Client: My target is a DUF3253 domain-containing protein from Fulvivirga sedimenti: MIAADQIKSAILAMGKRKGLNSPFPLSDVAKELDPVNWEELMEPVNLVAEVLIMQGYIKKEGDFIALMVGKEKYP

The starting antibody Fv is: VH: EVKLVESGGGLGQPGGSLRLSCATSGFKFSDYVLNWARQPPGKALEWLGFIFNLLDDTTTEYSASVKGRFTISRDNSQGILYLQMNTLRAEDSATYYCARIRSLRFDYWGQGTSVTVSS VL: DVLMTQTPLSLPVSLGDQASISCRFSQSPEDDAFNDYREWYLQKSGQSPKLLIYKISNRASGVPDRFSGSGSGTDFTLKISRVEAEDLGVYYCFQRYEAQFTFGGGTKLEIK

Structure prediction before any mutation:
């Protein structure tokens, strides 16, 4: 069982590593968190991502995610 | 069948408090972002805030109009969403709705509960 | 802050008429990802709001095809090709930008 804060940190950390112009799929986050059972993490990863979108930290373009401009400066 | 039912509305006093409840059924309560919104008589809808929990982590956001005065909480075992309204003002008089988000959209709303804050 | 202007405030029609309702927000979104958050809701008398259109032009489940949405830039529009009695009520546009969730002021669709 993975906590929401761990998923949030993983999404935001991947966004920071990729930069604003390198969108990535949420499955990459799930695979990084658990390479063997990543498919079981897709539902909670998607839910946390929706919350981050609602908070204005990330944006979604099709199936791909990137940080919002200016959010790379927050923790 | 997805169902949300608000309760706890009534008459409040300026500077006082009220607590609203939203009983939910027909979905796994812990898997959704839950929201409060309000509609003053004869006026437009206004979003108030949301709550999301995963395990022990809680995320809340509030509109500027209520931040610091209202608190959203939930009881996952009972499937009940709460709105604690403190420091009530006359402009808080409205019908209050709970609403569920799915795929970033409000897909189900309760029928509302009325709050009147007397002067 | 994003301001939402919805017009008209009242739209009297005869059954079978075409109806058109518009929303404009004060600032163009810089990013097309915000198109996902432009929606239309219908609130019938004594009822809670119900989603009609999401992502500017997609009909929600169970919404008849006489409802259509369109939009570009800072504007988006709801059209009803042939108004029926069940369509009467107050229509709200909606947009989310970052953590700001904004409803338009409403358009009351009513019989002449």
């Amino acid at each position: 069982m993975i906590a929401a804060d761990q998923i949030k940190s993983a999404i935001l950390a991947m966004g920071k590593r990729k930069g604003l112009n390198s969108p990535f799929p949420l499955s990459d986050v799930a695979k990084e968190l658990d390479p063997v059972n990543w498919e079981e993490l897709m539902e909670p990863v998607n839910l946390v991502a929706e919350v981050l979108i609602m908070q204005g930290y990330i944006k979604k373009e099709g199936d791909f995610i990137a940080l919002m401009v200016g959010k790379e400066k927050y923790p | 069948e997805v169902k949300l039912v608000e309760s706890g509305g009534g008459l409040g006093q300026p500077g006082g408090s009220l607590r609203l409840s939203c009983a939910t059924s027909g979905f796994k309560f812990s898997d959704y972002v839950l929201n409060w919104a309000r509609q003053p008589p004869g006026k437009a809808l206004e979003w108030l805030g949301f709550i999301f929990n995963l395990l022990d982590d809680t995320t809340t956001e509030y509109s500027a109009s209520v931040k610091g005065r209202f608190t959203i909480s939930r009881d996952n075992s009972q499937g009940i969403l709460y709105l604690q309204m403190n420091t009530l003002r006359a402009e808080d008089s409205a019908t209050y709705y709970c609403a569920r988000i799915r795929s970033l959209r409000f897909d189900y709303w309760g029928q509302g509960t009325s709050v009147t804050v007397s002067s | 802050d994003v301001l939402m202007t919805q017009t008209p405030l009242s739209l009297p029609v005869s059954l079978g008429d075409q109806a058109s309702i518009s929303c404009r927000f004060s600032q163009s979104p810089e990013d097309d990802a915000f198109n996902d958050y432009r929606e239309w809701y219908l609130q019938k008398s004594g009822q809670s709001p119900k989603l009609l259109i999401y992502k500017i032009s997609n009909r929600a489940s169970g919404v008849p095809d006489r409802f259509s949405g369109s939009g570009s830039g800072t504007d988006f529009t709801l059209k009803i090709s042939r108004v029926e009695a069940e369509d009467l009520g107050v229509y709200y546009c909606f947009q989310r930008y970052e953590a700001q969730f904004t409803f338009g002021g409403g358009t009351k669709l009513e019989i002449k």

Where do they meet?

Consultant: Nothing here has been assayed; the structures and all effects on binding are a model's predictions. Numbering is sequential along each chain, with no antibody scheme.

The site centers on a target helix bearing L47, V51, I53 and M54. Heavy-chain V33, F50, I101 and L104 surround M54, together with light-chain R96 and F101. Heavy-chain CDR-H2 also reaches the target's N-terminus, while light-chain CDR-L1 meets target K59 and M68.

Client: What does heavy-chain S103R+L104R do?

Consultant: Predicted affinity falls sharply. In the starting design, our baseline, these CDR-H3 residues face the helix: S103 grazes target E50, and L104 rests against E50, I53 and M54. The candidate has no reliable pose, but two long, charged side chains plausibly suit this largely hydrophobic patch poorly.

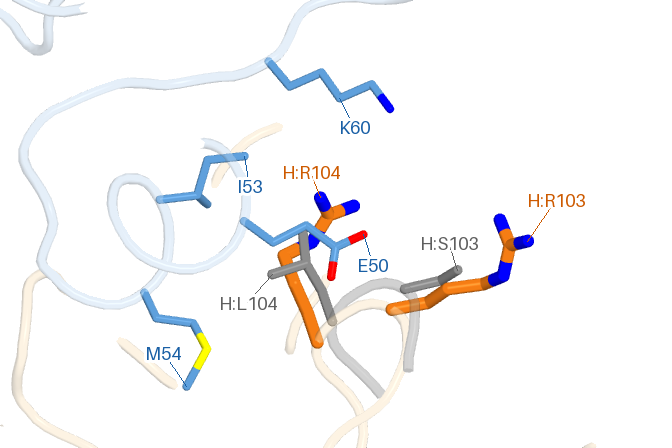
Heavy-chain S103R+L104R near target E50, I53 and M54, with old side chains gray, new ones orange and target residues blue. Each close-up shows one of several predicted models, with close polar atoms joined by dashes; the text follows the consensus of the predictions, so the two can differ.

Client: And light-chain D31N+E98F+A99Q?

Consultant: That is computed to be strongly unfavorable. In the baseline, D31 forms a salt bridge with target K59, E98 skims the surface around target M68, and A99 lies against target Q55. The candidate cannot be placed with confidence, so lost charge and added bulk are only possible causes.

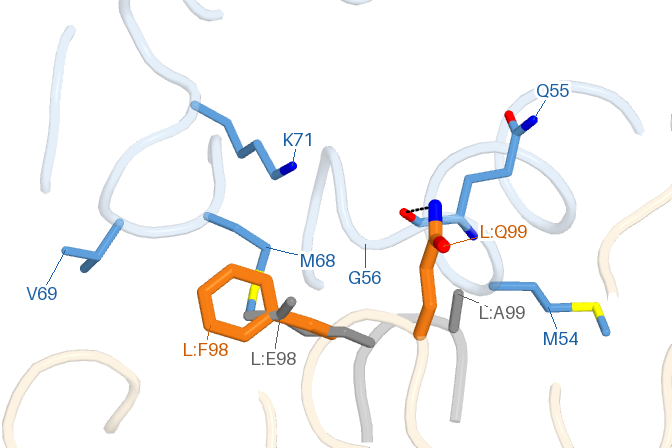
Light-chain E98F+A99Q beside target M54, Q55, G56 and M68.

Client: How about heavy-chain N53D?

Consultant: Predicted affinity is about the same, and the baseline stays. Neither side chain at this CDR-H2 position keeps contact with the target, which may explain the indifference, although nearby heavy-chain L55 loses touch with target A3.

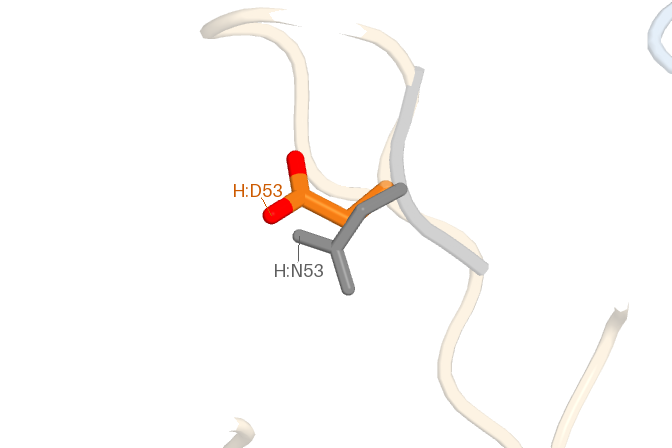
Heavy-chain N53D, with no target residue near enough to draw.

Client: What happens with heavy-chain F50E + light-chain R96H?

Consultant: Predicted affinity falls steeply. Heavy-chain F50 normally covers target V51 and M54, while light-chain R96 lies on target I53 and M54 and hydrogen-bonds to the I53 backbone. No dependable pose emerges. Burying a carboxylate against nonpolar residues is probably costly, though either mutation could contribute.

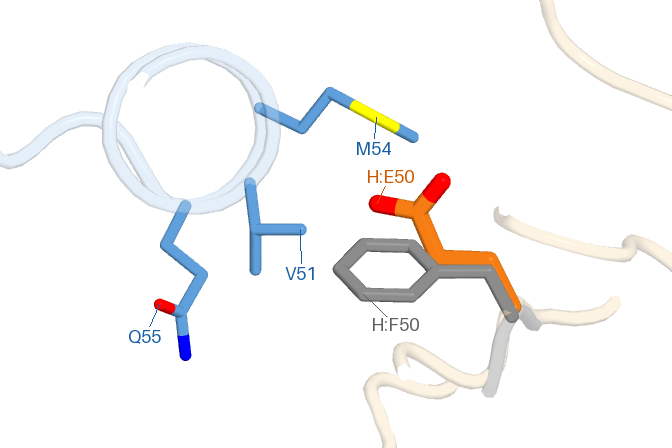
Heavy-chain F50E laid onto the baseline pose, beside target V51, M54 and Q55.

Client: And heavy-chain L55M + light-chain D31E+R96K?

Consultant: The set is computed to be neutral and is not kept. Heavy-chain M55 retains target M1 but loses A3. Light-chain K96 reproduces the arginine's contacts with target I53 and M54. Light-chain E31 gives up the salt bridge to target K59, suggesting that this pairing is dispensable here.

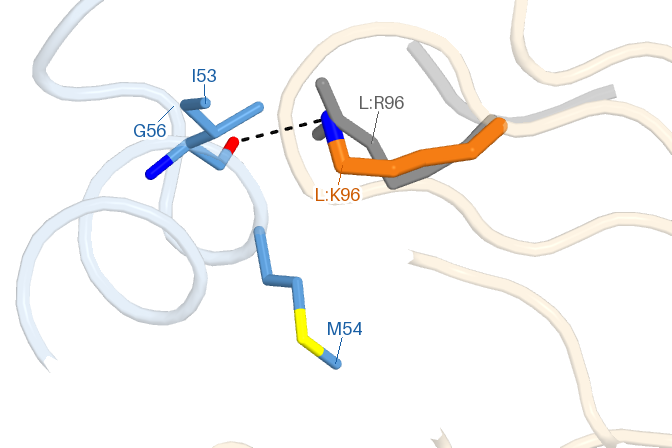
Light-chain R96K beside target I53, M54 and G56.

Client: What about heavy-chain D31K+F106M?

Consultant: Predicted affinity rises, and this becomes the baseline. In CDR-H1, D31 puts a negative charge near target E43; lysine instead rests against that glutamate and forms a salt bridge. Heavy-chain position 106 has no stable target contact before or after. Turning repulsion into attraction is the likelier explanation, though the mutations are not tested separately.

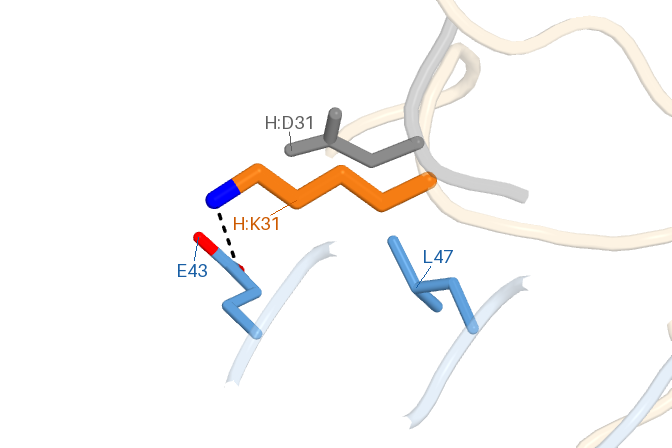
Heavy-chain D31K with target E43 and L47.

Client: How does heavy-chain F50S+D57E + light-chain D31Q fare?

Consultant: It is computed to be highly unfavorable. In the baseline, heavy-chain F50 touches target M54, heavy-chain D57 hydrogen-bonds to the backbone of target A4 and D5, and light-chain D31 engages target K59, M68 and V69. With no trustworthy pose for the candidate, loss of the aromatic ring is one suspect among three.

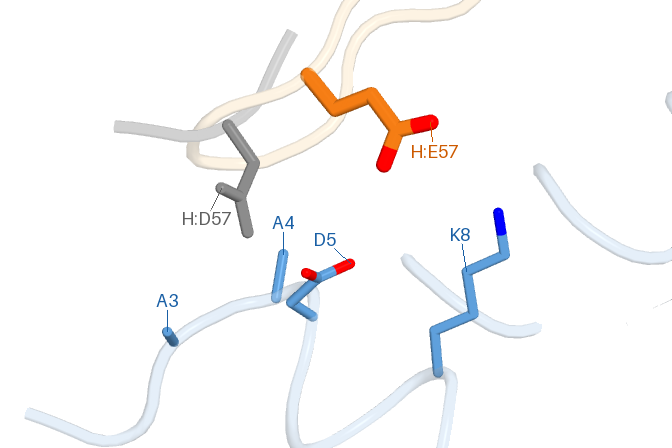
Heavy-chain D57E near target A3, A4, D5 and K8.

Client: And heavy-chain F50L+L104V?

Consultant: Predicted affinity falls a long way. Both original residues contact target M54, and L104 also meets target I53. The replacements are hydrophobic but smaller, and the model finds no convincing pose. I infer that this patch needs size and shape as well as nonpolar character.

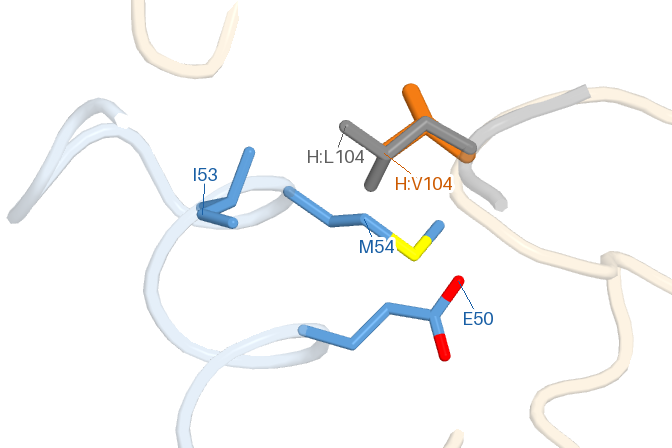
Heavy-chain L104V beside target E50, I53 and M54.

Client: What does light-chain R96I do?

Consultant: It is computed to be favorable and joins the baseline. The CDR-L3 arginine lies against target I53 and M54 and hydrogen-bonds to their backbones, whereas isoleucine makes no lasting contact. Its own contacts therefore don't explain the gain. Heavy-chain F50 does regain target V51, so removing a bulky charge may let the neighbors settle.

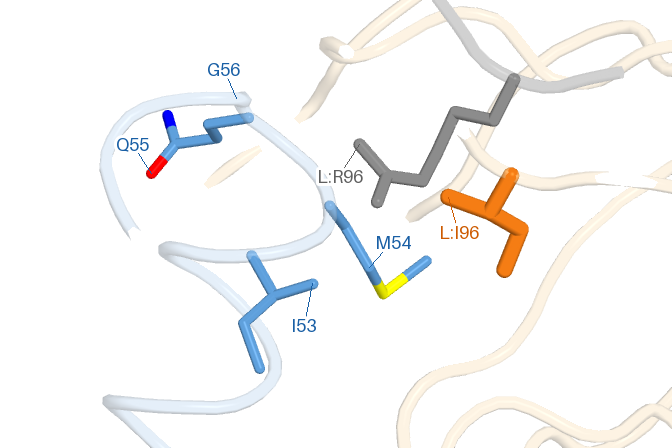
Light-chain R96I near target I53, M54, Q55 and G56.

Client: How about heavy-chain F52Y+L54V+D57H?

Consultant: Predicted affinity holds level, so the baseline stands. The pose shifts, and V54 adds target P44, L47 and V48 to the leucine's contact with A4. However, Y52 loses target L47 and V48, keeping only V51, and H57 loses the hydrogen bonds to the target's N-terminal backbone. Gains and losses seem to cancel.

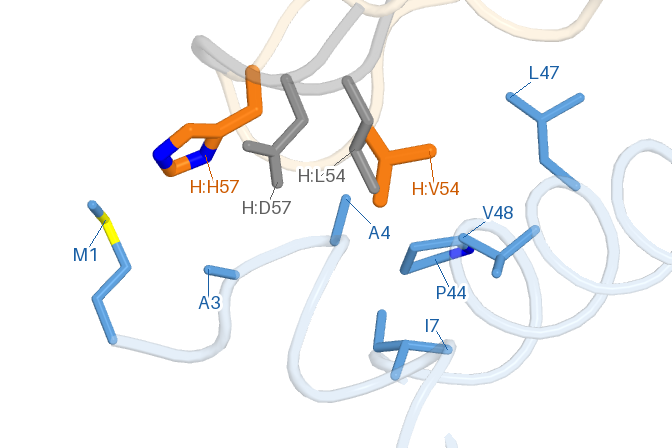
Heavy-chain L54V+D57H with target A4, P44, L47 and V48.

Client: And heavy-chain F52Y + light-chain A99I?

Consultant: Predicted affinity falls. Heavy-chain Y52 keeps target L47 and V51 but loses V48, while light-chain I99 meets target Q55 just as alanine does. The hydroxyl may be unwelcome on that nonpolar surface, or isoleucine may be too bulky; this pair cannot tell us which.

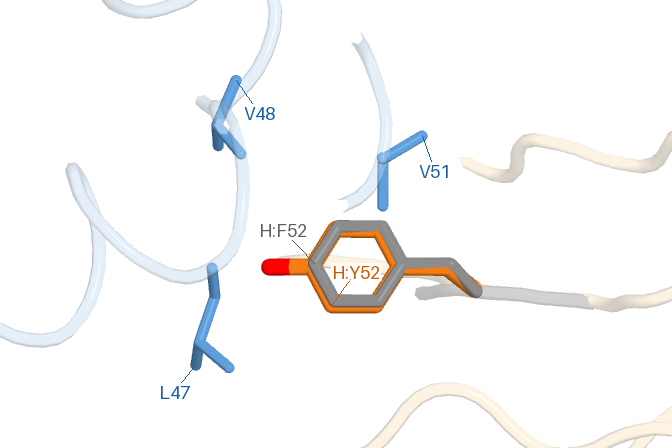
Heavy-chain F52Y beside target L47, V48 and V51.

Client: What about heavy-chain D57S + light-chain F34G+E98R?

Consultant: The combination is computed to be very unfavorable. Heavy-chain S57 exchanges the bonds to the backbone of target A4 and D5 for a hydrogen bond to D5. Light-chain R98 loses the glutamate's contact with target M68 and approaches the like-charged target K71. Light-chain position 34 has no persistent contact either way, though glycine could loosen CDR-L1.

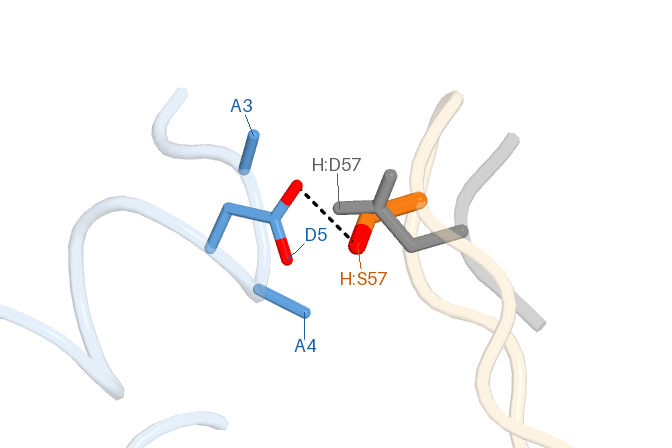
Heavy-chain D57S near target A3, A4 and D5.

Client: And light-chain D32G?

Consultant: Predicted affinity falls sharply, and no reliable pose remains. D32 has no steady hold on the target, so contacts don't account for this. The aspartate may support the shape of CDR-L1, which a flexible glycine could disturb.

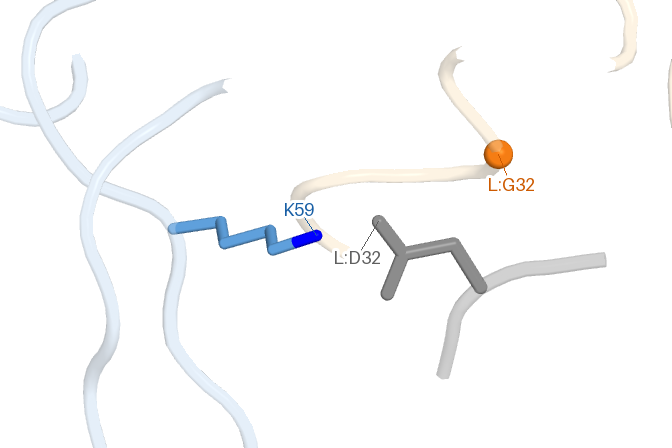
Light-chain D32G laid onto the baseline pose, near target K59.

Client: What happens with heavy-chain D56G + light-chain A99G?

Consultant: Predicted affinity rises, and both mutations carry forward. Heavy-chain position 56 makes no stable contact in either form. Light-chain G99 gives up the alanine's packing against target Q55 and only brushes I53 through G56. The contacts offer no clear reason; glycine might let either loop adopt a more comfortable backbone shape.

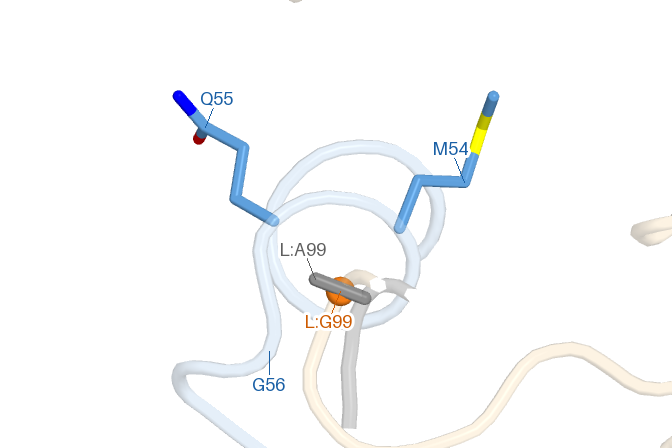
Light-chain A99G beside target M54, Q55 and G56.

Client: How does heavy-chain F52L+L54F fare?

Consultant: It is computed to be unfavorable. F54 reaches beyond target A4 to L47, V48 and V51, but L52 leaves target L47 and V51 for M54. Heavy-chain F50 also loses target V51, and the salt bridge from heavy-chain K31 to target E43 breaks. The ring at position 52 may help keep the heavy chain seated.

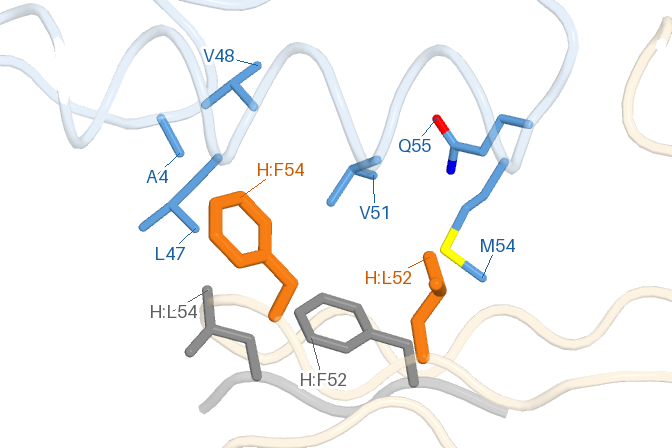
Heavy-chain F52L+L54F near target A4, L47, V48, V51 and M54, with the old binder laid onto the new pose.

Client: And heavy-chain S103N + light-chain E98R?

Consultant: Predicted affinity is essentially unchanged, and the baseline stays. Heavy-chain N103 gains a backbone hydrogen bond to target E50, which serine only grazes. Light-chain R98 keeps the contact with target M68 and adds a hydrogen bond to the V69 backbone. Such bonds may do little more than replace those made with water.

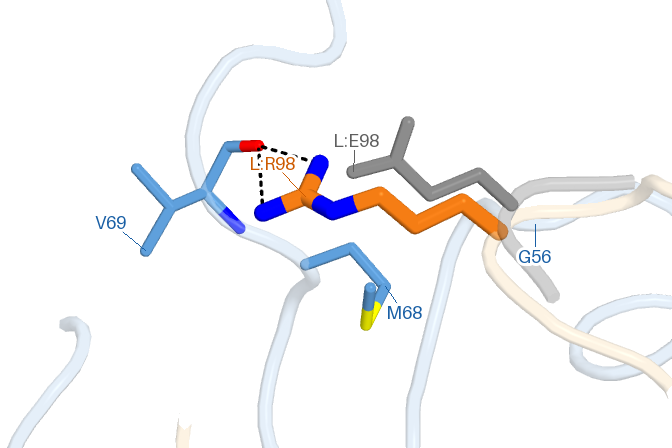
Light-chain E98R with target G56, M68 and V69.

Client: What about heavy-chain L54F+D57S + light-chain E98R?

Consultant: This candidate is computed to be favorable and becomes the baseline. Heavy-chain F54 moves from target A4 onto the hydrophobic patch of P44, L47 and V48, this time with heavy-chain F52 intact. Heavy-chain S57 hydrogen-bonds to target D5 without the aspartate's repulsion. It loses the old backbone bonds, but heavy-chain L55 gains one with target A4. Light-chain R98 again engages target M68 and V69.

No single mutation can take the credit. Still, since heavy-chain D57S and light-chain E98R are tolerated here, light-chain F34G looks the likelier cause of their earlier poor showing.

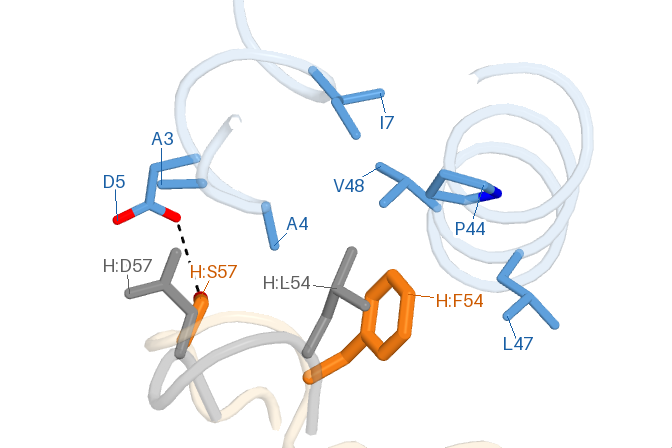
Heavy-chain L54F+D57S with target A4, D5, P44, L47 and V48.

Client: And heavy-chain F54W + light-chain G99V?

Consultant: Predicted affinity falls. Heavy-chain W54 keeps target P44 but trades L47 and V48 for A3 and A4, which heavy-chain L55 no longer holds. Light-chain V99 gains contact with target Q55 and a backbone hydrogen bond to M54, where glycine only brushes past. Tryptophan may be too large for its patch, though valine could share the blame.

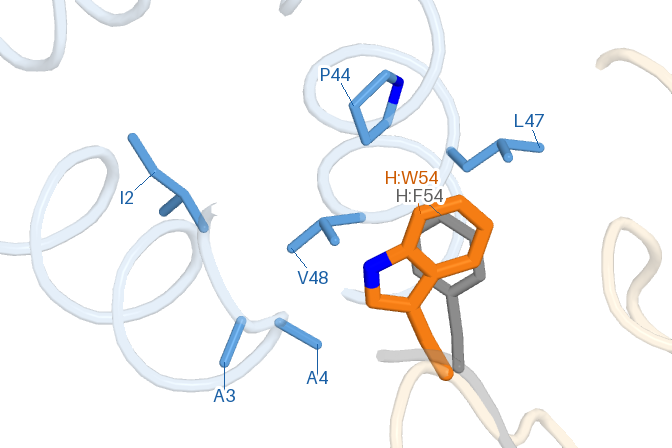
Heavy-chain F54W near target A3, A4, P44, L47 and V48.

Client: Which design comes out best overall?

Consultant: The one carrying heavy-chain D31K+L54F+D56G+D57S+F106M and light-chain R96I+E98R+A99G. Its predicted affinity is far above the starting design's, and its interface is modelled with confidence.

Its sequence is: VH: EVKLVESGGGLGQPGGSLRLSCATSGFKFSKYVLNWARQPPGKALEWLGFIFNFLGSTTTEYSASVKGRFTISRDNSQGILYLQMNTLRAEDSATYYCARIRSLRMDYWGQGTSVTVSS VL: DVLMTQTPLSLPVSLGDQASISCRFSQSPEDDAFNDYREWYLQKSGQSPKLLIYKISNRASGVPDRFSGSGSGTDFTLKISRVEAEDLGVYYCFQIYRGQFTFGGGTKLEIK

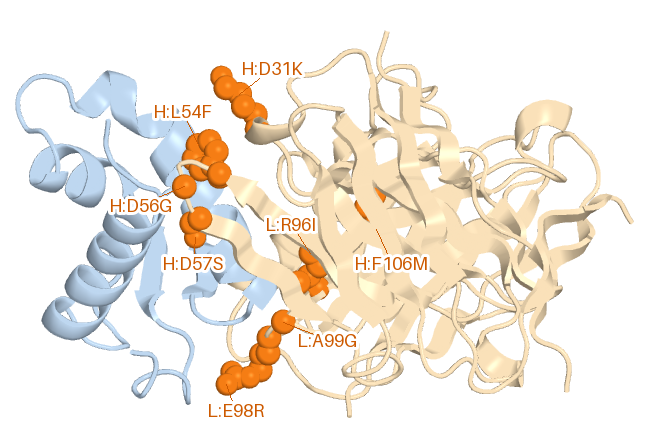
The whole final complex, with the target pale blue, the binder pale orange and side chains that differ from the start as orange spheres.

Client: So what does this target want from a binder?

Consultant: The predictions favor a well-fitted hydrophobic cover over the target helix. Heavy-chain V33, F50, I101 and L104 and light-chain F101 enclose target M54, and phenylalanines at heavy-chain 52 and 54 extend the cover across target V51, L47, V48 and P44.

Around the edge, they favor complementary polar groups: lysine at heavy-chain 31 for target E43, neutral serine at heavy-chain 57 for target D5, and the retained heavy-chain E61 for target Q55. Arginine at light-chain 98 can reach the target V69 backbone, though it shows no separate benefit. Isoleucine is preferred to arginine at light-chain 96, and light-chain 99 appears best kept small. Most of these preferences are inferred from combined mutations.

The predictions argue against charged or smaller residues at heavy-chain 50 and 104. More tentatively, they discourage replacing heavy-chain F52 or enlarging heavy-chain 54 to tryptophan. They also disfavor glycine at light-chain 32, and possibly 34, so a loop residue can matter even when it has no steady contact with the target.